Q: What is the target, and where does the binder sit on it?

A: The target is Sm protein F, a subunit of the Sm ring in spliceosomal particles. The binder, a nanobody, lies across its exposed strands and the end of a neighbouring helix. All structures and binding effects here are computed, not measured, and may be mistaken.

Q: These are the sequences, each numbered consecutively, with no antibody scheme.

Target: MPDFPVNPKPFLQQQIGKKVLIRLKWGLEYKGFLVSTDSYMNFQLANTEEIQDGKSNGTLGEVFIRCNNVLYLRELNEEE

Starting binder: QVQLQESGGGLVQAGGSLRLSCAASRSLDDINLLNWYRQPPGMQRELVATIFLSDTTKYADSVKGRFTISRDRARNTVYLQMNSLKPEDTGVYYCNAKKFYLRTMGKDDYWGQGTQVTVSS

Predicted starting complex, target first:
């Protein structure tokens, strides 16, 4: 029997409320707190910083990231 | 579509405690962020505490260890327990609820009317 809904991501759901880094396929990175994600792997972040080539481009607050742009997501500690 | 009403503010001496409550007009179980903000006299509104849908909490550095955000899901109520109060904690405290819609990139952003907290020395 099918025990799994379409595209569940238990690791990603466990990251709700944690600080994450999302790297885009084009090299931009976003650090922020994961607010929400869905079965299509879209992401809503809060308190978000944009990073390009290792340098901060500033804070953006609430940022939506479409999953087709995402290379990877990793958890950060709050000091990073 | 969500109405928020704060209560529990008042006058308290430094070192004292207050518990703020935020009653919602309906269930908050689909709300992504529940926040407390405050606006000190003559200053901009600032984020104090957050509780995520996962029940993970986050606090401003100025209140860590003294304030605790919590929720009662059955009563549709968010709380802010404030201990070891200082005069700099004086301000209007606002309850806030944010719901994000990933498919449309939409947002619902609900605010209460605020409750005054005054901490005297």
């Amino acid at each position: 029997m099918p025990d799994f809904p379409v595209n569940p991501k238990p690791f990603l759901q466990q990251q709700i409320g944690k600080k994450v880094l999302i790297r885009l396929k084009w090299g931009l990175e976003y650090k922020g707190f994961l607010v929400s994600t869905d079965s299509y792997m879209n992401f809503q972040l809060a308190n978000t910083e944009e990073i390009q080539d290792g340098k901060s481009n500033g804070t953006l607050g609430e940022v939506f990231i479409r999953c087709n742009n995402v290379l990877y997501l990793r958890e950060l500690n709050e000091e990073e | 579509q969500v109405q928020l009403q704060e209560s529990g503010g008042g006058l308290v001496q430094a070192g004292g405690s207050l518990r703020l409550s935020c009653a919602a007009s309906r269930s908050l179980d689909d709300i992504n962020l529940l926040n407390w903000y405050r606006q000190p006299p003559g200053m901009q509104r600032e984020l104090v505490a957050t509780i995520f849908l996962s029940d993970t909490t986050k606090y401003a550095d100025s209140v860590k260890g003294r304030f605790t955000i919590s929720r009662d899901r059955a009563r549709n109520t968010v709380y802010l327990q404030m201990n070891s109060l200082k005069p700099e904690d004086t301000g209007v405290y606002y309850c806030n609820a944010k719901k994000f819609y990933l498919r449309t990139m939409g947002k619902d952003d609900y605010w209460g009317q605020g409750t005054q907290v005054t901490v005297s020395s």

What touches what?

A: In CDR1, the binder's N32 and L33 rest on target V35. In CDR2, F52, S54, T56 and K58 cover target I16, G17, F33 and V35. In CDR3, F100, L102, M105 and K107 span target V35 to D38, Q44, E62 and F64. This design is the first template, meaning the best so far, on which each variant is built and against which it is judged.

Q: Are T56R and K58R together expected to increase affinity for the target?

A: Yes, an increase is expected. In CDR2, T56 only lies against target G17. The longer R56 keeps that contact, reaches target K18, and hydrogen-bonds to the backbone of Q14 and I16. Those bonds plausibly outweigh its closeness to the positive K18. R58 rests on target F33, as the lysine does. Neither change is tested alone, and both enter the template.

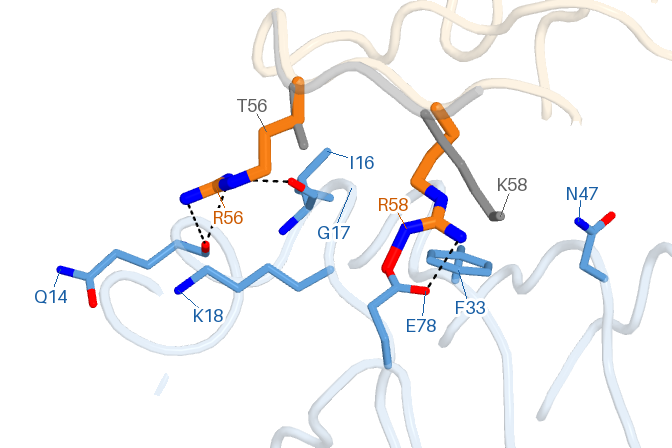
T56R and K58R near target Q14, I16, G17, K18 and F33, with old side chains gray, new ones orange and target residues blue. The close-ups each come from a single predicted structure, whose polar contacts are dashed; the discussion ignores those that don't recur across predictions.

Q: True or false: N32Q with L102K would boost affinity.

A: False; predicted affinity falls steeply. Q32 still touches target V35. In CDR3, however, L102 lies across target S36, T37, D38 and F64, whereas K102 touches only D38. A charged tip seems a poor exchange for that broad nonpolar packing, even beside an acid.

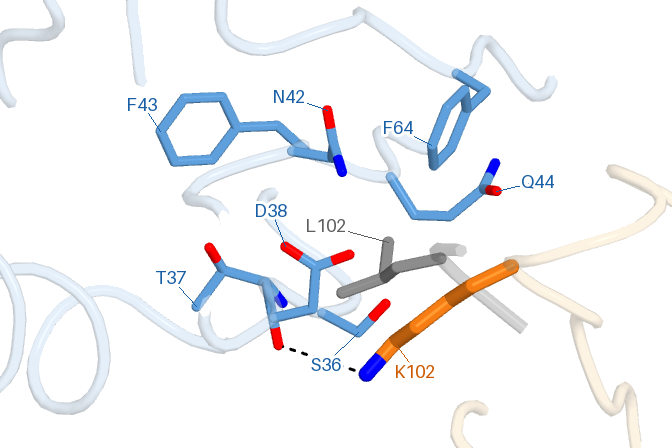
L102K beside target S36, T37, D38 and F64.

Q: Can I order F52L with L102I without worrying about losing binding?

A: No, binding is predicted to drop sharply, and no reliable bound arrangement emerges. In the template, the F52 ring covers target G17, F33 and V35. Leucine offers less flat surface, and isoleucine at 102 branches closer to the backbone. Both remain hydrophobic, so shape may matter as well as greasiness.

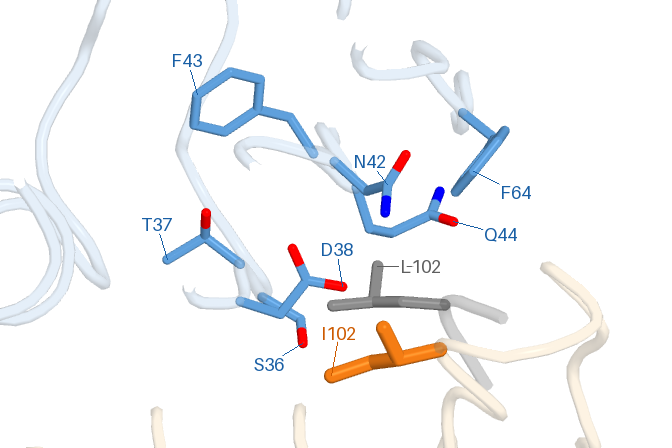
L102I overlaid on the template's pose, near target S36, T37, D38 and F64.

Q: Does the L33Y, L102V variant bind more tightly or more loosely than the template?

A: Far more loosely, by prediction, with no dependable placement on the target. Tyrosine may crowd the spot where the binder's L33 meets target V35, and valine may be too short to span leucine's patch. Without a trustworthy structure, both ideas are conjecture.

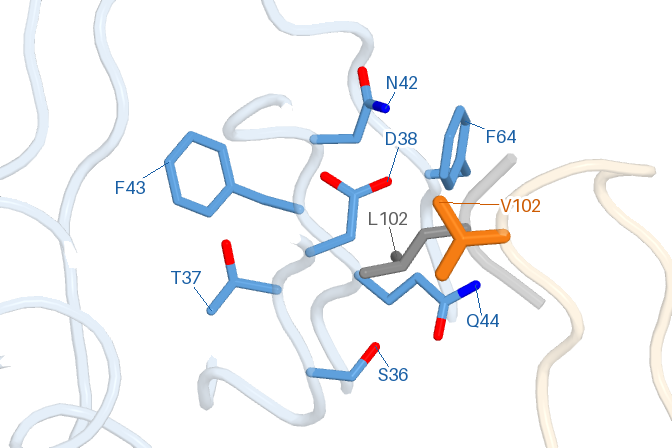
L102V near target S36, T37, D38 and F64.

Q: Are L53S and M105E expected to increase affinity?

A: Yes, a gain is expected. In CDR3, E105 keeps the methionine's packing on target F64 and adds a salt bridge to target R66. Glutamate suits this spot, with a carbon stem for the ring and a negative tip for the arginine. In CDR2, L53 only grazes target I16, and S53 grazes I16 and V35. The bridge is the likelier cause, though it is not isolated. Both changes join the template.

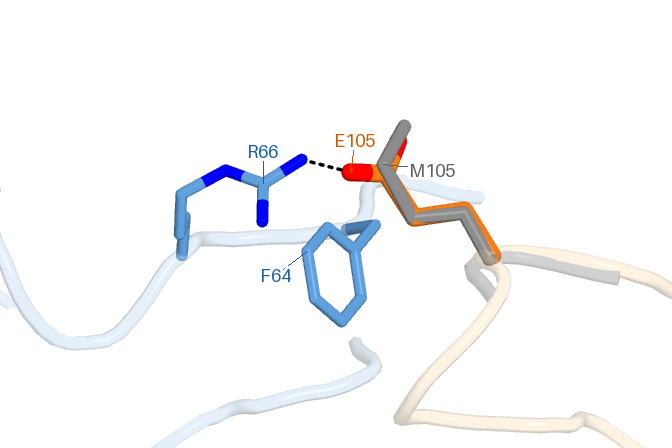
M105E beside target F64 and R66.

Q: True or false: R58G with L102V would boost affinity.

A: False; computed affinity goes far down, and the binder finds no convincing position. Glycine removes the side chain lying on target F33 and makes the backbone more flexible, while valine again shortens residue 102. Either could be responsible.

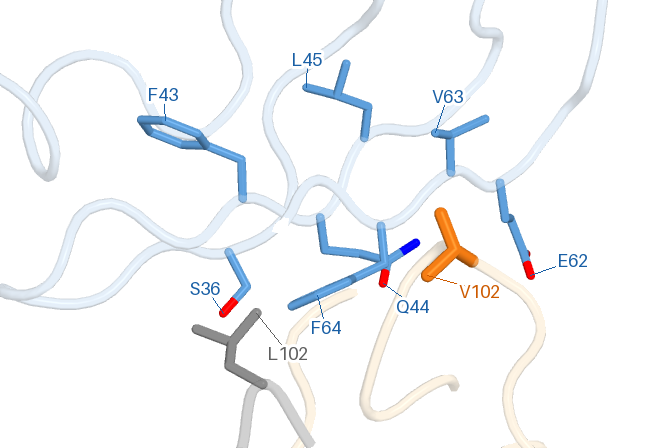
L102V overlaid on the template's pose, near target S36, Q44 and F64.

Q: Can I order N32L with L102H without risking binding?

A: No, a large loss is predicted. Leucine might seem a natural partner for target V35, which N32 touches, but it comes with a rigid, polar histidine in place of L102. The modelled complex is too uncertain to show what either does.

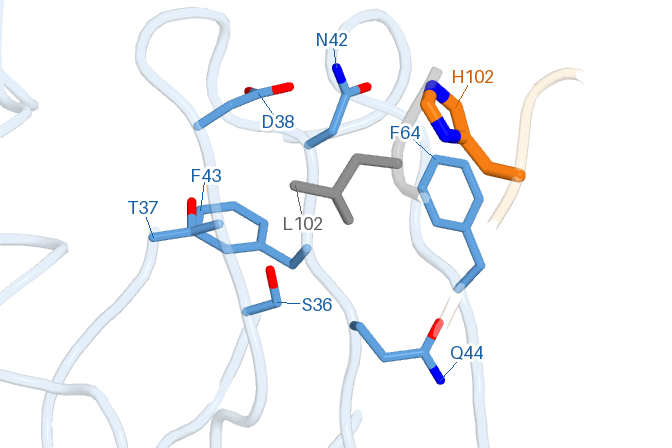
L102H overlaid on the template's pose, near target S36, T37, D38 and F64.

Q: Does L33R with R58F bind more tightly or more loosely?

A: Much more loosely in the prediction, again without a credible docking. Arginine brings a charge to where L33 meets the nonpolar target V35, which is probably costly. Phenylalanine at 58 could in principle stack on target F33, but this pair gives no evidence that it does.

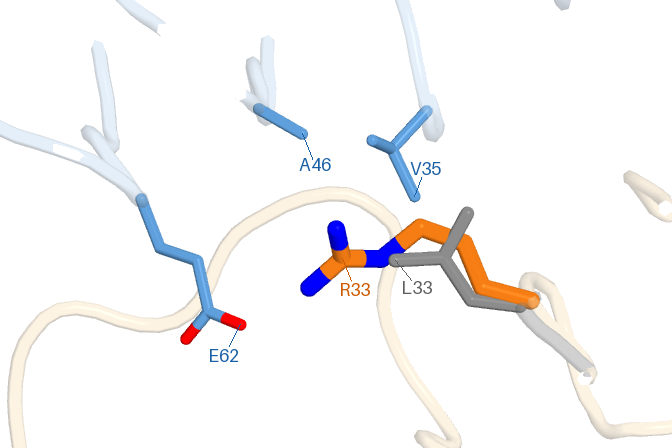
L33R overlaid on the template's pose, near target V35, A46 and E62.

Q: Are F52L and F100L expected to increase affinity?

A: No; a large decrease is expected, and the binder's placement becomes unclear. In the template, F52 from CDR2 and F100 from CDR3 both touch target V35, and F100 extends over target Q44 and E62. Shrinking both rings plausibly leaves too little cover for these strands.

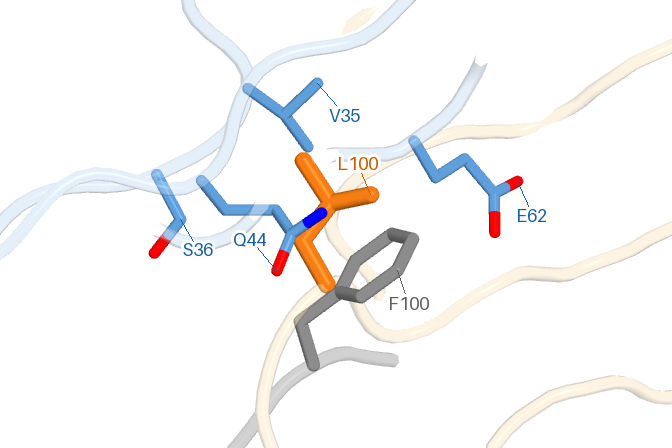
F100L overlaid on the template's pose, near target V35, Q44 and E62.

Q: True or false: F100L with L102N would boost affinity.

A: False; modelled affinity drops a long way. L100 touches the same target residues as the ring. N102 hydrogen-bonds to target D38 and Q44 and still meets F64, but leaves S36 and T37. The binder's Y101 gains a backbone hydrogen bond to target Q44, while its K98 loses a salt bridge that the template makes to target E62. The new bonds apparently do not repay the losses.

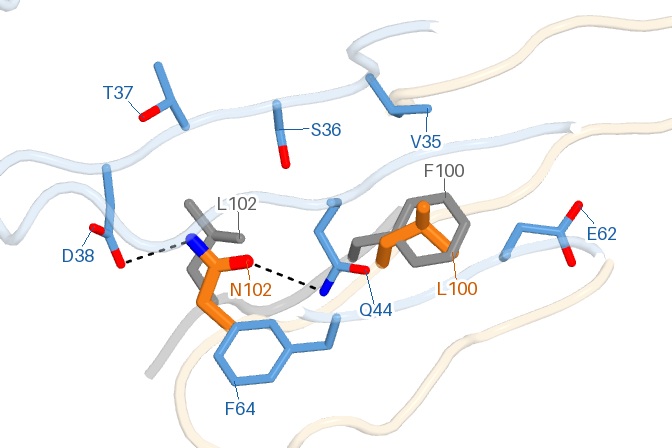
F100L and L102N among target V35, D38, Q44, E62 and F64.

Q: Can I order F100R with L102M and keep binding?

A: No, binding is expected to fall heavily. R100 forms a salt bridge with target E62 and keeps Q44, but leaves V35. The binder's K98 loses E62, and its N32 loses V35. M102 gives up target S36 yet adds N42, F43 and Q44. So the arginine may merely replace an existing bridge while uncovering V35, and methionine's own effect is unknown.

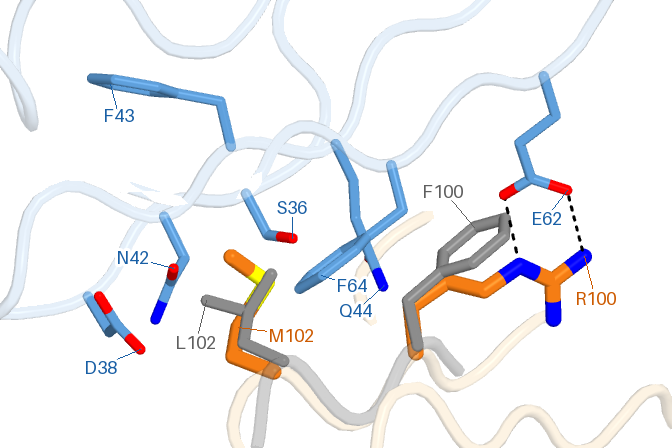
F100R and L102M near target D38, N42, F43, Q44, E62 and F64.

Q: Does E105K with K107N bind more tightly or more loosely?

A: More loosely, the prediction says. K105 still lies on target F64, but puts a positive charge by R66 where glutamate makes a salt bridge. N107 has no lasting contact, so the lysine's bridge to target E62 goes too. The binder's N32 and K98 also lose packing on target V35 and E62, respectively. Poorer charge matching is the likely explanation.

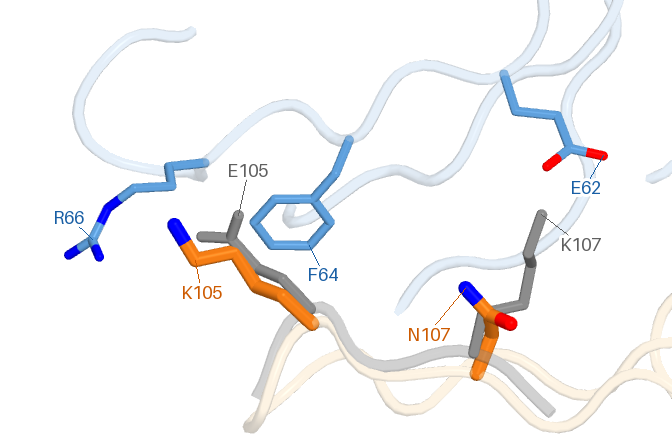
E105K and K107N near target E62, F64 and R66.

Q: Are N32I and R56Q expected to increase affinity?

A: No; a steep decrease is expected, with no reliable complex. Glutamine is shorter than arginine and may miss the backbone of target Q14 and I16, while branched isoleucine may fit badly by target V35. The contacts cannot settle which matters.

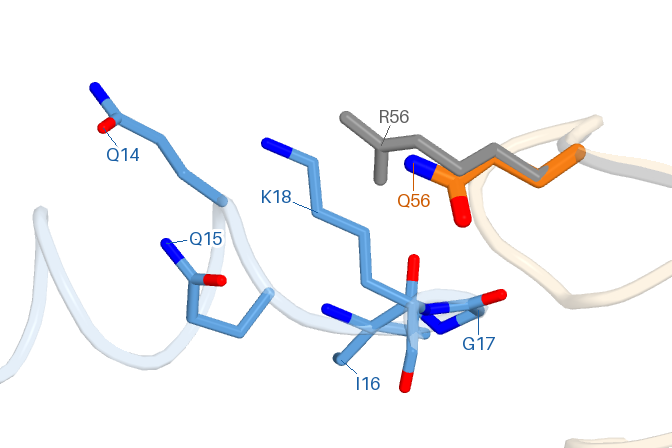
R56Q overlaid on the template's pose, near target Q14, I16, G17 and K18.

Q: True or false: F52N with R56D would boost affinity.

A: False; predicted affinity is far lower, and the binder settles differently. N52 and D56 both touch target F4, and N52 hydrogen-bonds to target E75. Aspartate might look suited to target K18, but no such pair forms. Losing both the ring and the arginine's backbone bonds probably unseats CDR2.

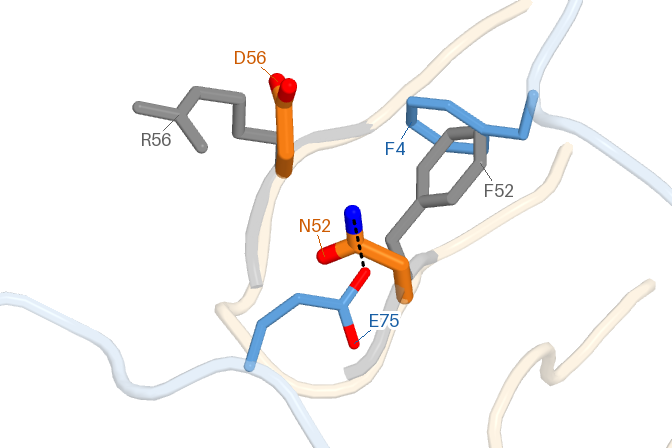
F52N and R56D near target F4 and E75, with the template overlaid on the variant's pose.

Q: Can I order F100L with L102Q without losing binding?

A: No, a major drop is predicted. L100 retains the ring's partners. Q102 hydrogen-bonds to target S36 and the T37 backbone and touches D38, but leaves F64. Again the binder's Y101 gains a backbone bond to target Q44 and its K98 loses the bridge to E62. Exposed hydrogen bonds compete with water, so they may be worth less than the packing they replace.

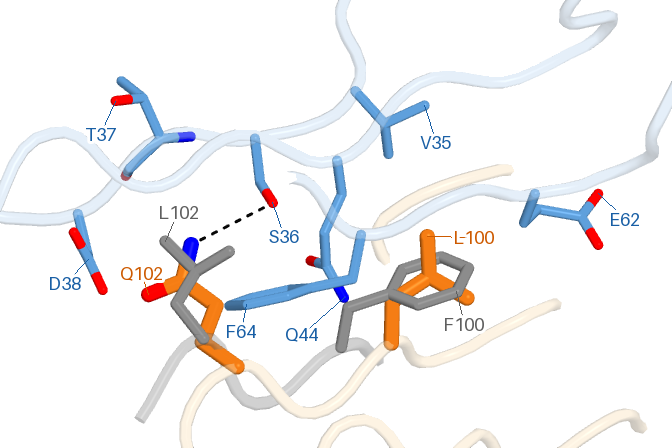
F100L and L102Q among target V35, S36, T37, D38, Q44 and F64.

Q: Does L33V with F52M bind more tightly or more loosely?

A: Far more loosely, as modelled, and in a different position. Both residues leave target V35: V33 just brushes target P5, and M52 lies on P5, F11 and E75. A shorter side chain and a flexible one, though nonpolar, seem unable to hold the original site.

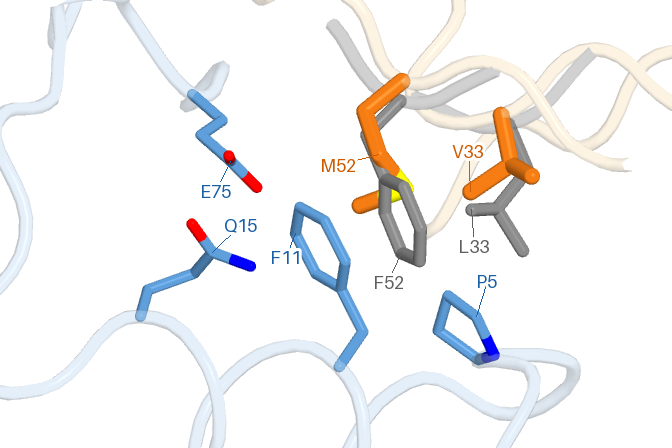
L33V and F52M near target P5, F11 and E75, with the template overlaid on the variant's pose.

Q: Are L102T and K107H expected to increase affinity?

A: No; a decrease is expected. T102 keeps only target D38, and H107 trades a salt bridge to target E62 for a hydrogen bond. The binder's K98 and N32 lose their contacts. Its Y101 and R103 gain backbone bonds to target Q44 and D38, respectively, and R103 meets target Y40. The contacts do not clearly explain why this loss is milder than in other variants at 102.

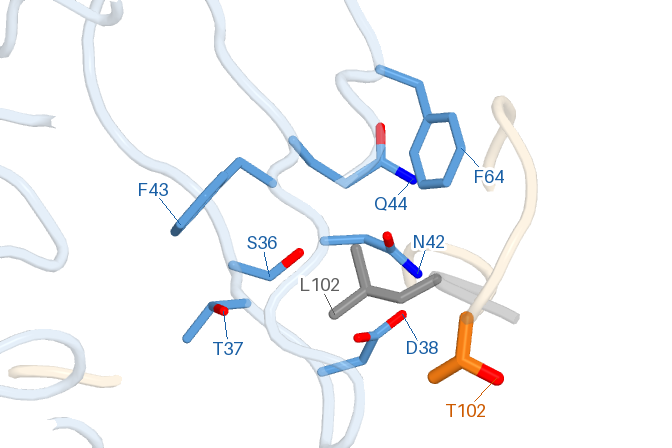
L102T beside target S36, T37, D38 and F64.

Q: True or false: K98I with F100Y would boost affinity.

A: False; predicted affinity stays about level. I98 gives up the lysine's packing and salt bridge with target E62. Y100 keeps a ring on target V35 and Q44 and hydrogen-bonds to E62, perhaps compensating. The binder's N32 swaps its contact with target V35 for a hydrogen bond to S36. The template is unchanged.

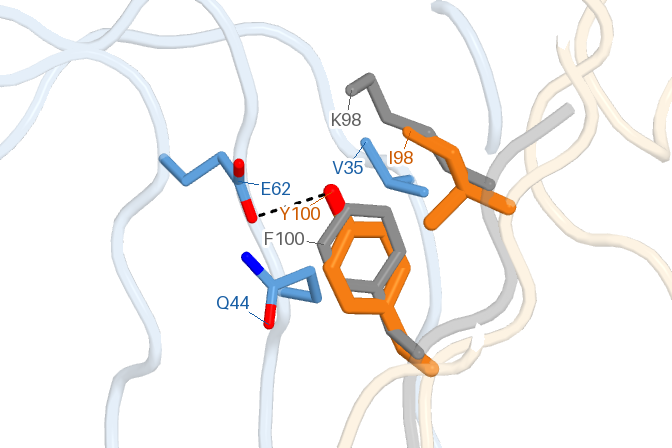
K98I and F100Y near target V35, Q44 and E62.

Q: Can I order S54A with L102E without worrying about binding?

A: No, binding is predicted to weaken greatly. A54 still touches target I16 but lacks the hydroxyl that bonds to its backbone. E102 hydrogen-bonds to target S39, but of leucine's partners keeps only D38, a fellow acid. The binder's R103 gains target D38 and Y40, while its E105 loses the bridge to R66. Lost packing and polar pairing probably both contribute.

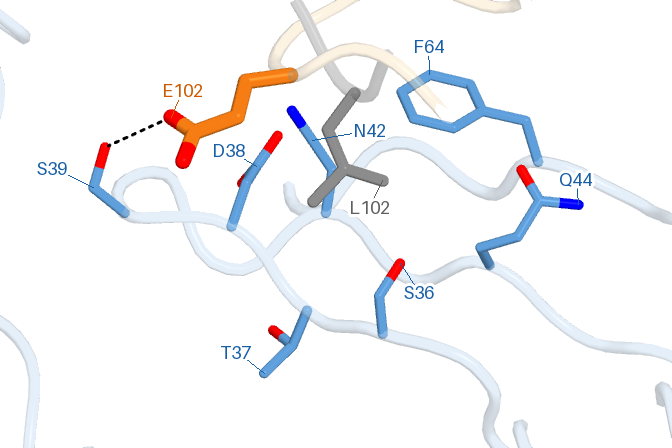
L102E near target D38, S39 and F64.

Q: Which design comes out best overall?

A: The one carrying L53S, T56R, K58R and M105E. It is predicted to bind far better than the start, with a confidently modelled interface.

Its sequence: QVQLQESGGGLVQAGGSLRLSCAASRSLDDINLLNWYRQPPGMQRELVATIFSSDRTRYADSVKGRFTISRDRARNTVYLQMNSLKPEDTGVYYCNAKKFYLRTEGKDDYWGQGTQVTVSS

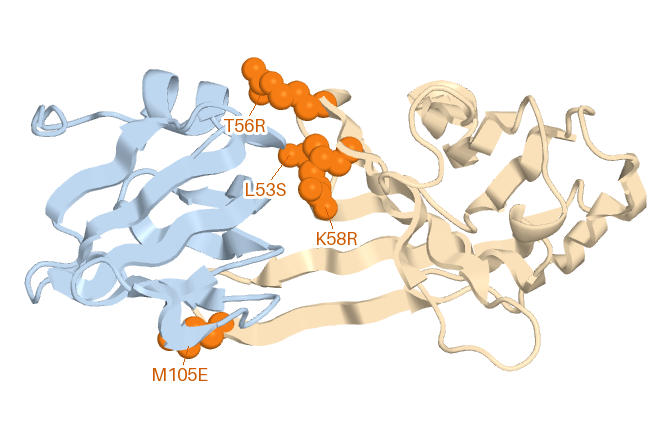
The final complex, with the target pale blue, the binder pale orange and side chains that differ from the start as orange spheres.

Q: What does this target want from a binder?

A: The predictions favor a nonpolar centre with matched polar edges, though paired changes leave each position's role an inference. At the centre, they favor the binder's L33, F52 and an aromatic ring at 100 around target V35, with N32 alongside, and leucine at 102 spanning target S36 to D38 and F64. At the edges, they favor S54 and R56 bonding to the target's backbone around I16, R58 on target F33, glutamate at 105 facing target R66, and lysines at 98 and 107 facing target E62. Tyrosine at 100 may stand in for the bridge from 98.

They disfavor replacing L102, giving up the rings at 52 or 100, bringing charge onto target V35, putting a positive residue by target R66, and trading central packing for extra hydrogen bonds.